Researcher: The surface this nanobody covers is a mostly helical patch, with an adjoining loop, on a tautomerase family protein from a Chloroflexota bacterium.

The target is: MINYTCIVQEGVVPNDLRAKLAANIKRISASVLDIDADSIPLEYSEIRNGFGFRGGEVSTTSMIRGQLTEPIDQETREDFMKQLLDMWRAETGCSVDELIVSVRDPQ

The starting binder is: EVQLVESGGGLVQPGGSLRLSCVGSGRSANSYDVGWYRQAPGQEPEFLARITLLDGITYADSVKGRFTISRDLAKSTVYLQMDYLKPEDTAVYYCNAYNPFRDRTAWGQGTQVTVSS

Predicted structure:
């Protein structure tokens, strides 16, 4: 199982695209982890315009934060994160410097 | 895991059309790449079309422009619309579900398509 918090900057990821992005994250996750896509919790956390910096300027960077309930091997994790990255960039048009993807093992 | 059932095959005249359906059931039925293949007697299976879990579409050159693949997520169904059918399209048509992350494949039972006068 996995759950997500996706951090987005106000005005950077259109609201009408967020449902599609969430559905795609869940479908990729279901395929990689062999789980039910509909069972995957995902929430957006929006940073208001001007309330976050990257590199000393107002951020345009989004973050996909996945938290696993069971560990996965590193090769699988890296392939998984690459698939999430490629999907998000294809949908939003963002640069590689505007997205952080993290898939974490349980503590 | 995912189970696939094809339907929509039958007898059609040359130049006619058929729509095949591939209905998926089971866990994560919408989280697979789905492909269509056909096999005529005494021949190797032939790839026709694929739709990825993110709706990327690929066609074999032999059917491009005549066949159209689509997906209805609400019904867990992948369609193959076949237009301008020719006698050489006569075969058993199969759908499969492929999970590239786990290297697993599931096949449907097949549906017969016969294009004849």
């Amino acid at each position: 199982m996995i759950n997500y918090t996706c951090i987005v900057q106000e005005g950077v990821v259109p609201n009408d695209l967020r449902a599609k992005l969430a559905a795609n994250i869940k479908r990729i996750s279901a395929s990689v982890l062999d789980i039910d896509a509909d069972s995957i919790p995902l929430e957006y956390s929006e940073i208001r315009n001007g309330f976050g910096f990257r590199g000393g300027e107002v951020s345009t960077t989004s973050m996909i934060r996945g938290q696993l309930t069971e560990p996965i091997d590193q090769e699988t994790r890296e392939d998984f994160m690459k698939q999430l990255l490629d999907m998000w960039r294809a949908e939003t048009g963002c640069s590689v410097d505007e997205l952080i993807v993290s898939v974490r093992d349980p503590q | 895991e995912v189970q696939l059932v094809e339907s929509g095959g039958g007898l059609v005249q040359p130049g006619g059309s058929l729509r095949l359906s591939c209905v998926g059931s089971g866990r994560s039925a919408n989280s697979y790449d789905v492909g269509w293949y056909r096999q005529a007697p005494g021949q190797e299976p032939e790839f026709l079309a694929r739709i990825t879990l993110l709706d990327g579409i690929t066609y074999a050159d032999s059917v491009k422009g005549r066949f159209t693949i689509s997906r209805d997520l609400a019904k867990s169904t992948v369609y193959l619309q076949m237009d301008y059918l020719k006698p050489e399209d006569t075969a058993v048509y199969y759908c499969n579900a492929y999970n590239p992350f786990r290297d697993r494949t599931a096949w449907g039972q097949g549906t017969q398509v016969t294009v004849s006068s």

How do they meet?

Modeller: Every structure and outcome here is computed, not measured. The binder's CDR2 lies against target N24, R27, I28 and M87, its CDR3 covers target S31, V32 and Q83, and its CDR1 reaches the target loop at D34 and I35. Numbering is sequential along each chain, not an antibody scheme, and both chains have an R27 and an S31.

Researcher: If we make L53V in the binder's CDR2, do we lose affinity?

Modeller: Yes, predicted affinity falls. L53 rests against target R27 and I28, and its backbone hydrogen-bonds to that arginine. The variant cannot be placed reliably, so valine's shorter reach is only a possible cause.

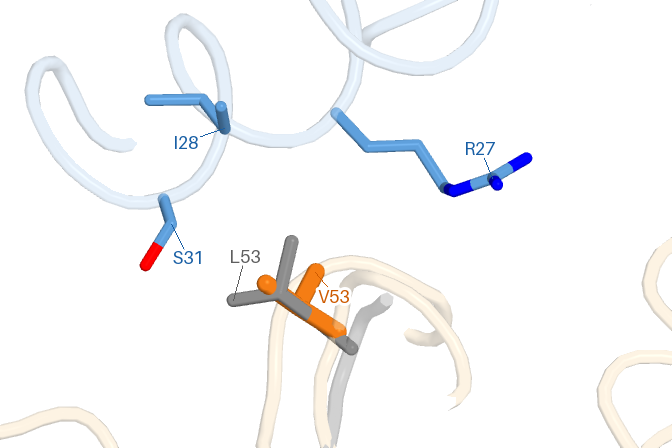
L53V beside target R27, I28 and S31, with the old side chain gray, the new one orange and target residues blue. Dashes in these pictures mark polar contacts in a single prediction; the text follows the consensus of the predictions, so the two can differ.

Researcher: What does L54F, next door, do to the strength of the complex?

Modeller: It weakens it in the prediction. Leucine nestles among target N24, I28 and M87. Phenylalanine yields no dependable binding geometry, perhaps because its rigid ring fits that spot poorly.

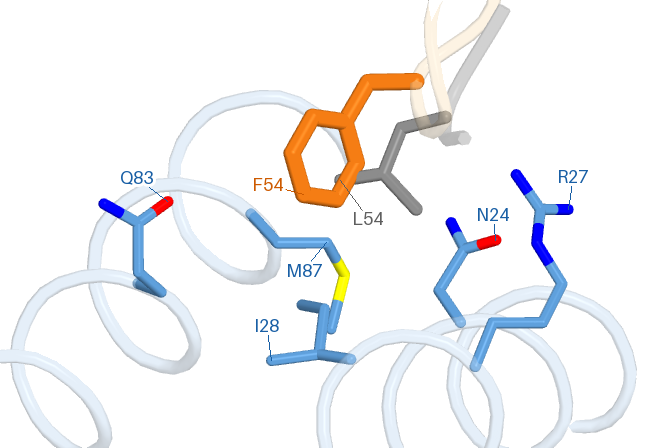
L54F near target N24, I28 and M87.

Researcher: Where does T58D, also in CDR2, land relative to the best design so far?

Modeller: On par, as modelled. Neither residue keeps a lasting contact with the target, which probably explains why the added charge matters little. The starting design stays.

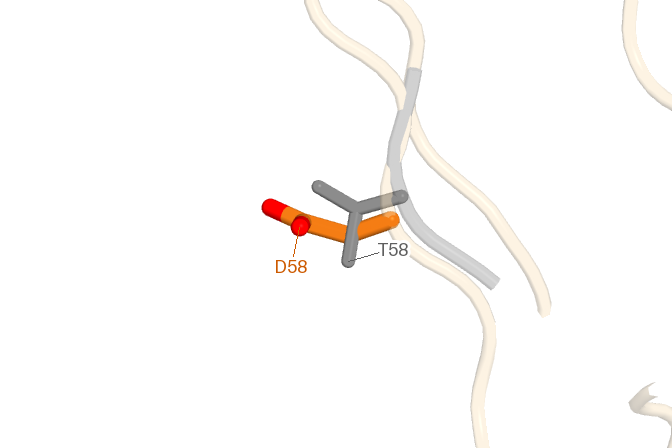
T58D, with no target residue close enough to draw.

Researcher: Is binding lower or higher after R102D in CDR3?

Modeller: Lower, by prediction. R102 hydrogen-bonds to the backbone of target V32 and lies against target D34. The variant's placement is uncertain, but aspartate cannot donate that bond and may repel D34.

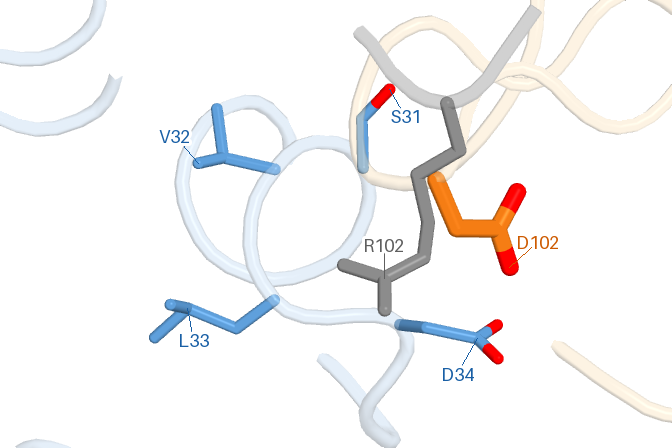
R102D laid onto the earlier design's pose, near target V32 and D34.

Researcher: Do we lose affinity with F101L in the same loop?

Modeller: Yes, computed affinity drops. The ring covers target S31, V32 and Q83, whereas leucine gives no trustworthy arrangement. A broad, flat side chain may span this surface better.

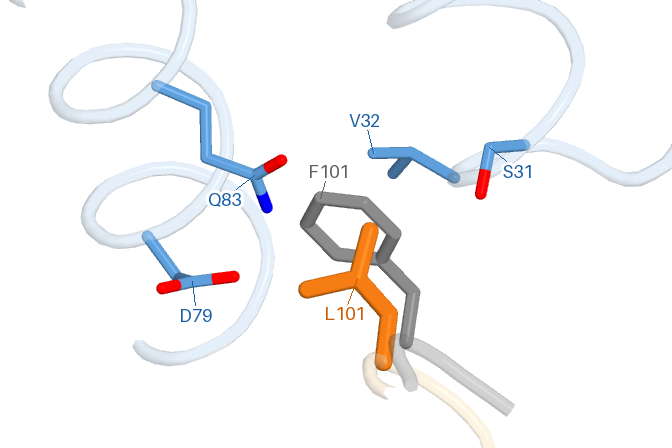
F101L near target S31, V32 and Q83.

Researcher: What does S28D in CDR1 do to the complex?

Modeller: It is predicted to weaken it. Serine hydrogen-bonds to the backbone of target I35, and the variant has no clear docking position. Target D34 and D36 flank that spot, so charge repulsion is plausible.

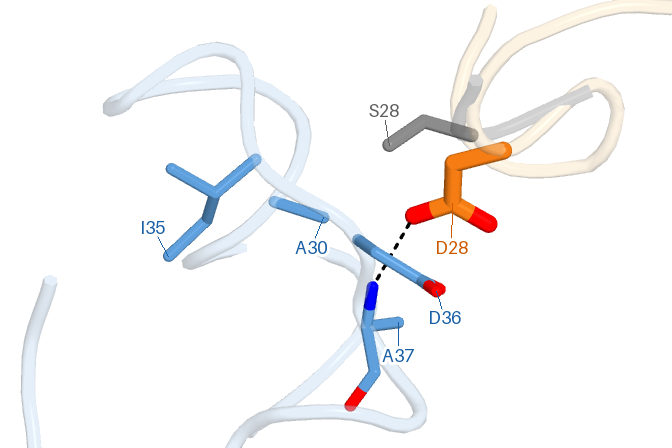
S28D near target I35, D36 and A37.

Researcher: Where does L54W land against the best design so far?

Modeller: Below it, in the predictions. Leucine's fit against target N24, I28 and M87 gives way to an uncertain complex. Tryptophan may be too bulky.

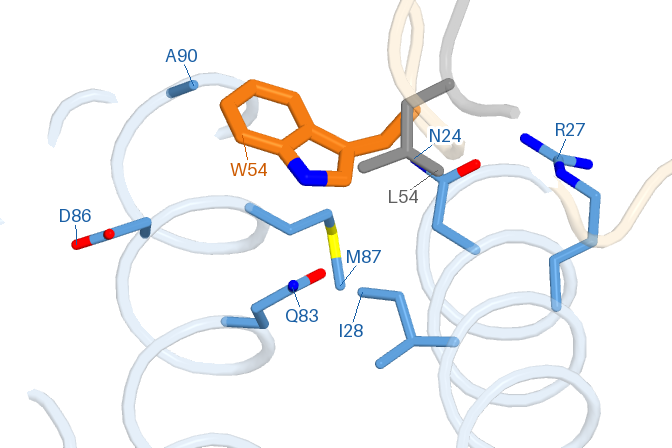
L54W near target N24, I28, Q83 and M87.

Researcher: Is binding lower or higher after L54Q?

Modeller: Predicted binding is lower, with no reliable structure to inspect. Glutamine is close to leucine in size, but its polar amide is probably a poor partner for the greasy target I28 and M87.

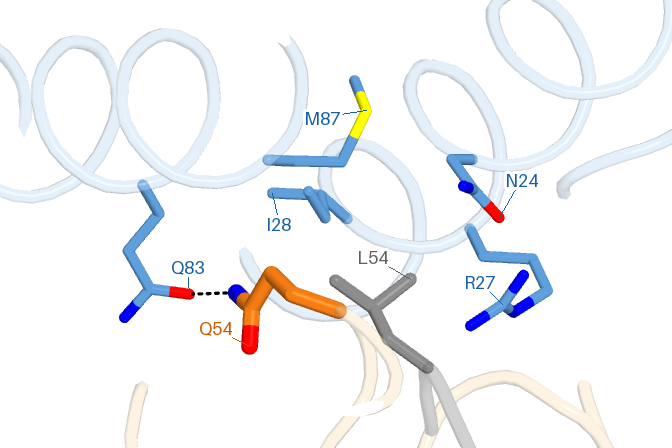
L54Q beside target N24, I28 and M87.

Researcher: If we make L54Y, do we lose affinity?

Modeller: Yes, it is expected to fall. Tyrosine's position is unresolved, but the result suggests that the patch leucine covers, around target I28 and M87, disfavors aromatic rings.

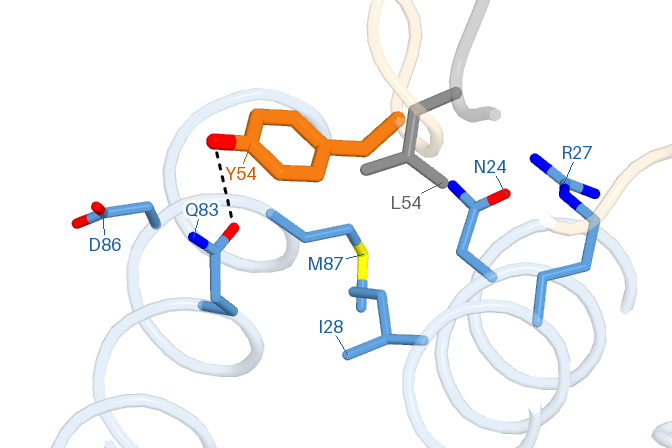
L54Y near target I28, Q83 and M87.

Researcher: What does S28N do to the strength of the complex?

Modeller: It strengthens the modelled complex, and the change carries forward. Asparagine keeps serine's hydrogen bond to the target I35 backbone and also reaches that of target A37. A longer, neutral donor seems to suit this acidic loop. Elsewhere, binder S31 gains a bond to the target R27 backbone, and binder N99 settles against target S31.

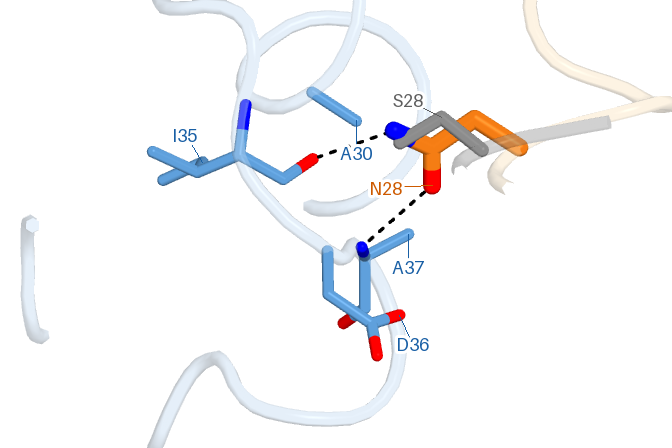
S28N beside target I35, D36 and A37.

Researcher: With S28N in place, where does L53V land?

Modeller: Below the best design so far, as computed. The backbone bond and packing with target R27 survive, but contact with target I28 disappears. Valine appears too short to touch both.

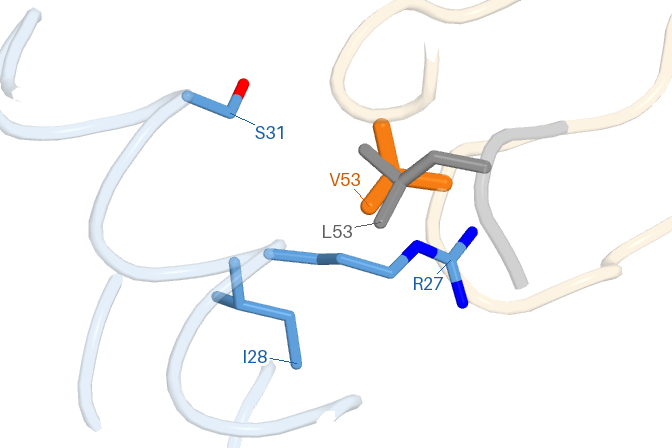
L53V near target R27 and I28.

Researcher: Is binding lower or higher after P100K in CDR3?

Modeller: Higher in the prediction, so P100K joins S28N. Proline has no persistent target contact, and lysine only grazes target Q83. The contacts do not explain the gain.

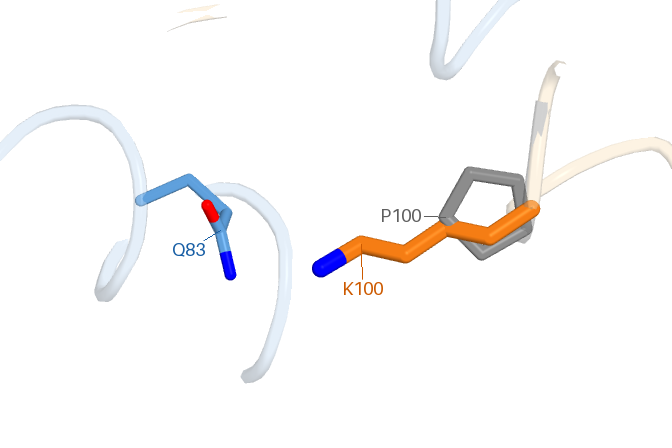
P100K near target Q83.

Researcher: If we make L54F on that design, do we lose affinity?

Modeller: Yes, modelled affinity falls. Here leucine touches target I28 and M87, while phenylalanine touches target Q83 and M87. Trading a hydrophobic partner for a polar one may be the cost.

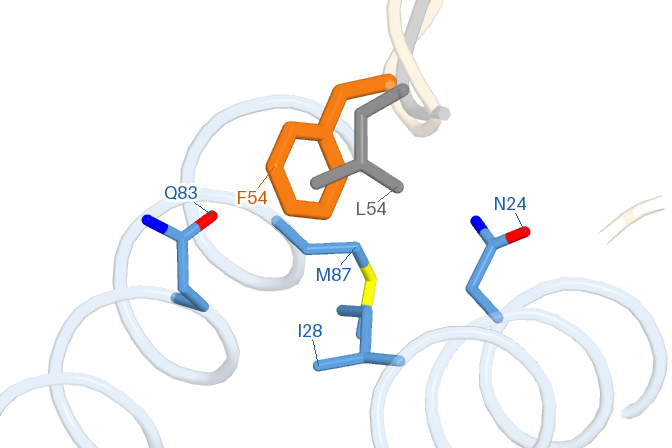
L54F beside target I28, Q83 and M87.

Researcher: What does S31L in the binder's CDR1 do to the complex?

Modeller: It weakens the predicted complex. Serine hydrogen-bonds to the target R27 backbone, and its own backbone bonds to target S31. Leucine replaces these with packing against target R27 and A30. Binder N28 loses its bonds to the target I35 and A37 backbones, and binder R27 leaves target I35. Binder N28 gains a bond to target D34 and binder L54 meets target N24, but these apparently do not compensate.

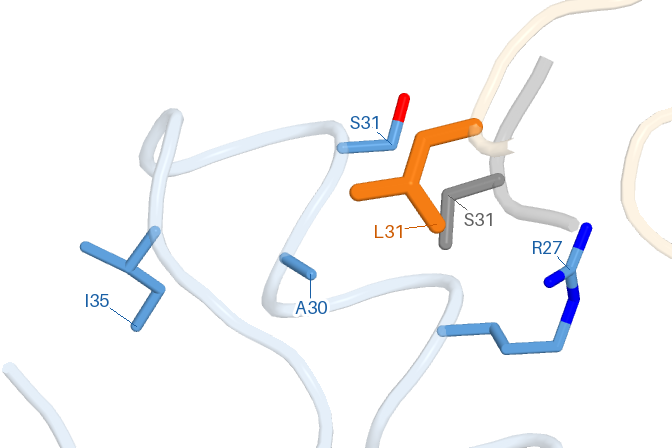
Binder S31L near target R27, A30, S31 and I35.

Researcher: Where does N99G in CDR3 land relative to the best design so far?

Modeller: Below it, by prediction. Asparagine hydrogen-bonds to both the backbone and side chain of target S31, while glycine holds no contact. Binder S31 also loses its bond there, and binder F101 slips from target S31 and V32 to D34. Binder K100 gains a salt bridge to target D79 and binder R27 meets target D36, yet the loss suggests that N99 anchors its neighbors on the helix.

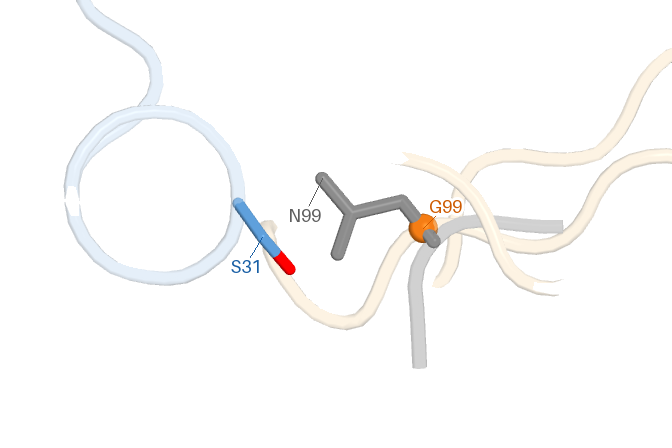
N99G beside target S31.

Researcher: Is binding lower or higher after S31N in the binder?

Modeller: Computed binding is higher, and the change is kept. Serine's bond to target R27 goes, but asparagine hydrogen-bonds to the backbones of target A30 and I35, rests against target A30 and S31, and retains the backbone bond to the latter. Its amide seems to bridge helix and loop as leucine cannot. Binder N28 trades its bonds to target I35 and A37 for the backbone and side chain of target D34, and leans on target I35 as binder R27 leaves it.

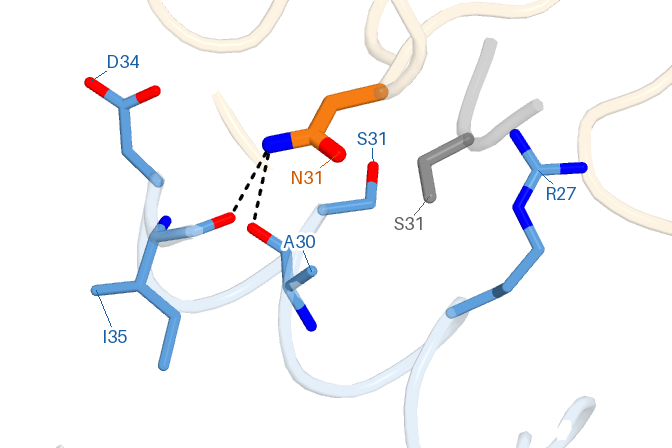
Binder S31N near target A30, S31, D34 and I35.

Researcher: If we make L54I, do we lose affinity?

Modeller: No, predicted affinity is about the same, and leucine stays. Both touch target N24, I28 and M87, suggesting that an aliphatic side chain of this size is what matters.

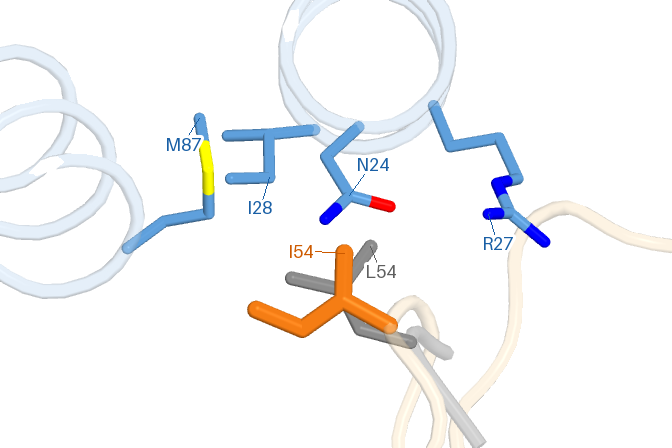
L54I beside target N24, I28 and M87.

Researcher: Which design is best overall?

Modeller: The one with S28N, P100K and S31N. It is predicted to be far better than the start, with moderate confidence in its interface. In this model, binder K100 hydrogen-bonds to target Q83, and binder R104 forms a salt bridge with target D34.

Its sequence is: EVQLVESGGGLVQPGGSLRLSCVGSGRNANNYDVGWYRQAPGQEPEFLARITLLDGITYADSVKGRFTISRDLAKSTVYLQMDYLKPEDTAVYYCNAYNKFRDRTAWGQGTQVTVSS

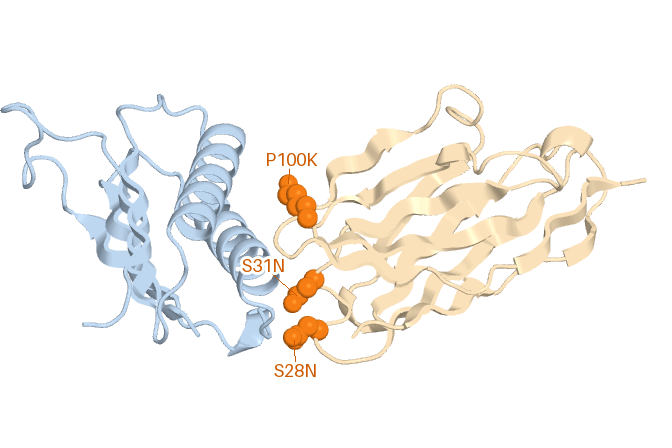
The whole final complex, with the target pale blue, the binder pale orange and side chains that differ from the start as orange spheres.

Researcher: So what does this target want from a binder?

Modeller: The predictions favor aliphatic packing around target I28 and M87, with leucine at binder position 53 and leucine or isoleucine at 54. They favor asparagine at binder 28, 31 and 99 for hydrogen bonds along the target stretch from A30 to I35. In CDR3, they favor the F101 ring over target V32, R102 beside target D34, and lysine over proline at 100, for unclear reasons. On the binder, they argue against aspartate at 28 or 102 near the target's acidic loop, aromatics or glutamine at 54, leucine at 31, and smaller side chains at 53, 99 or 101.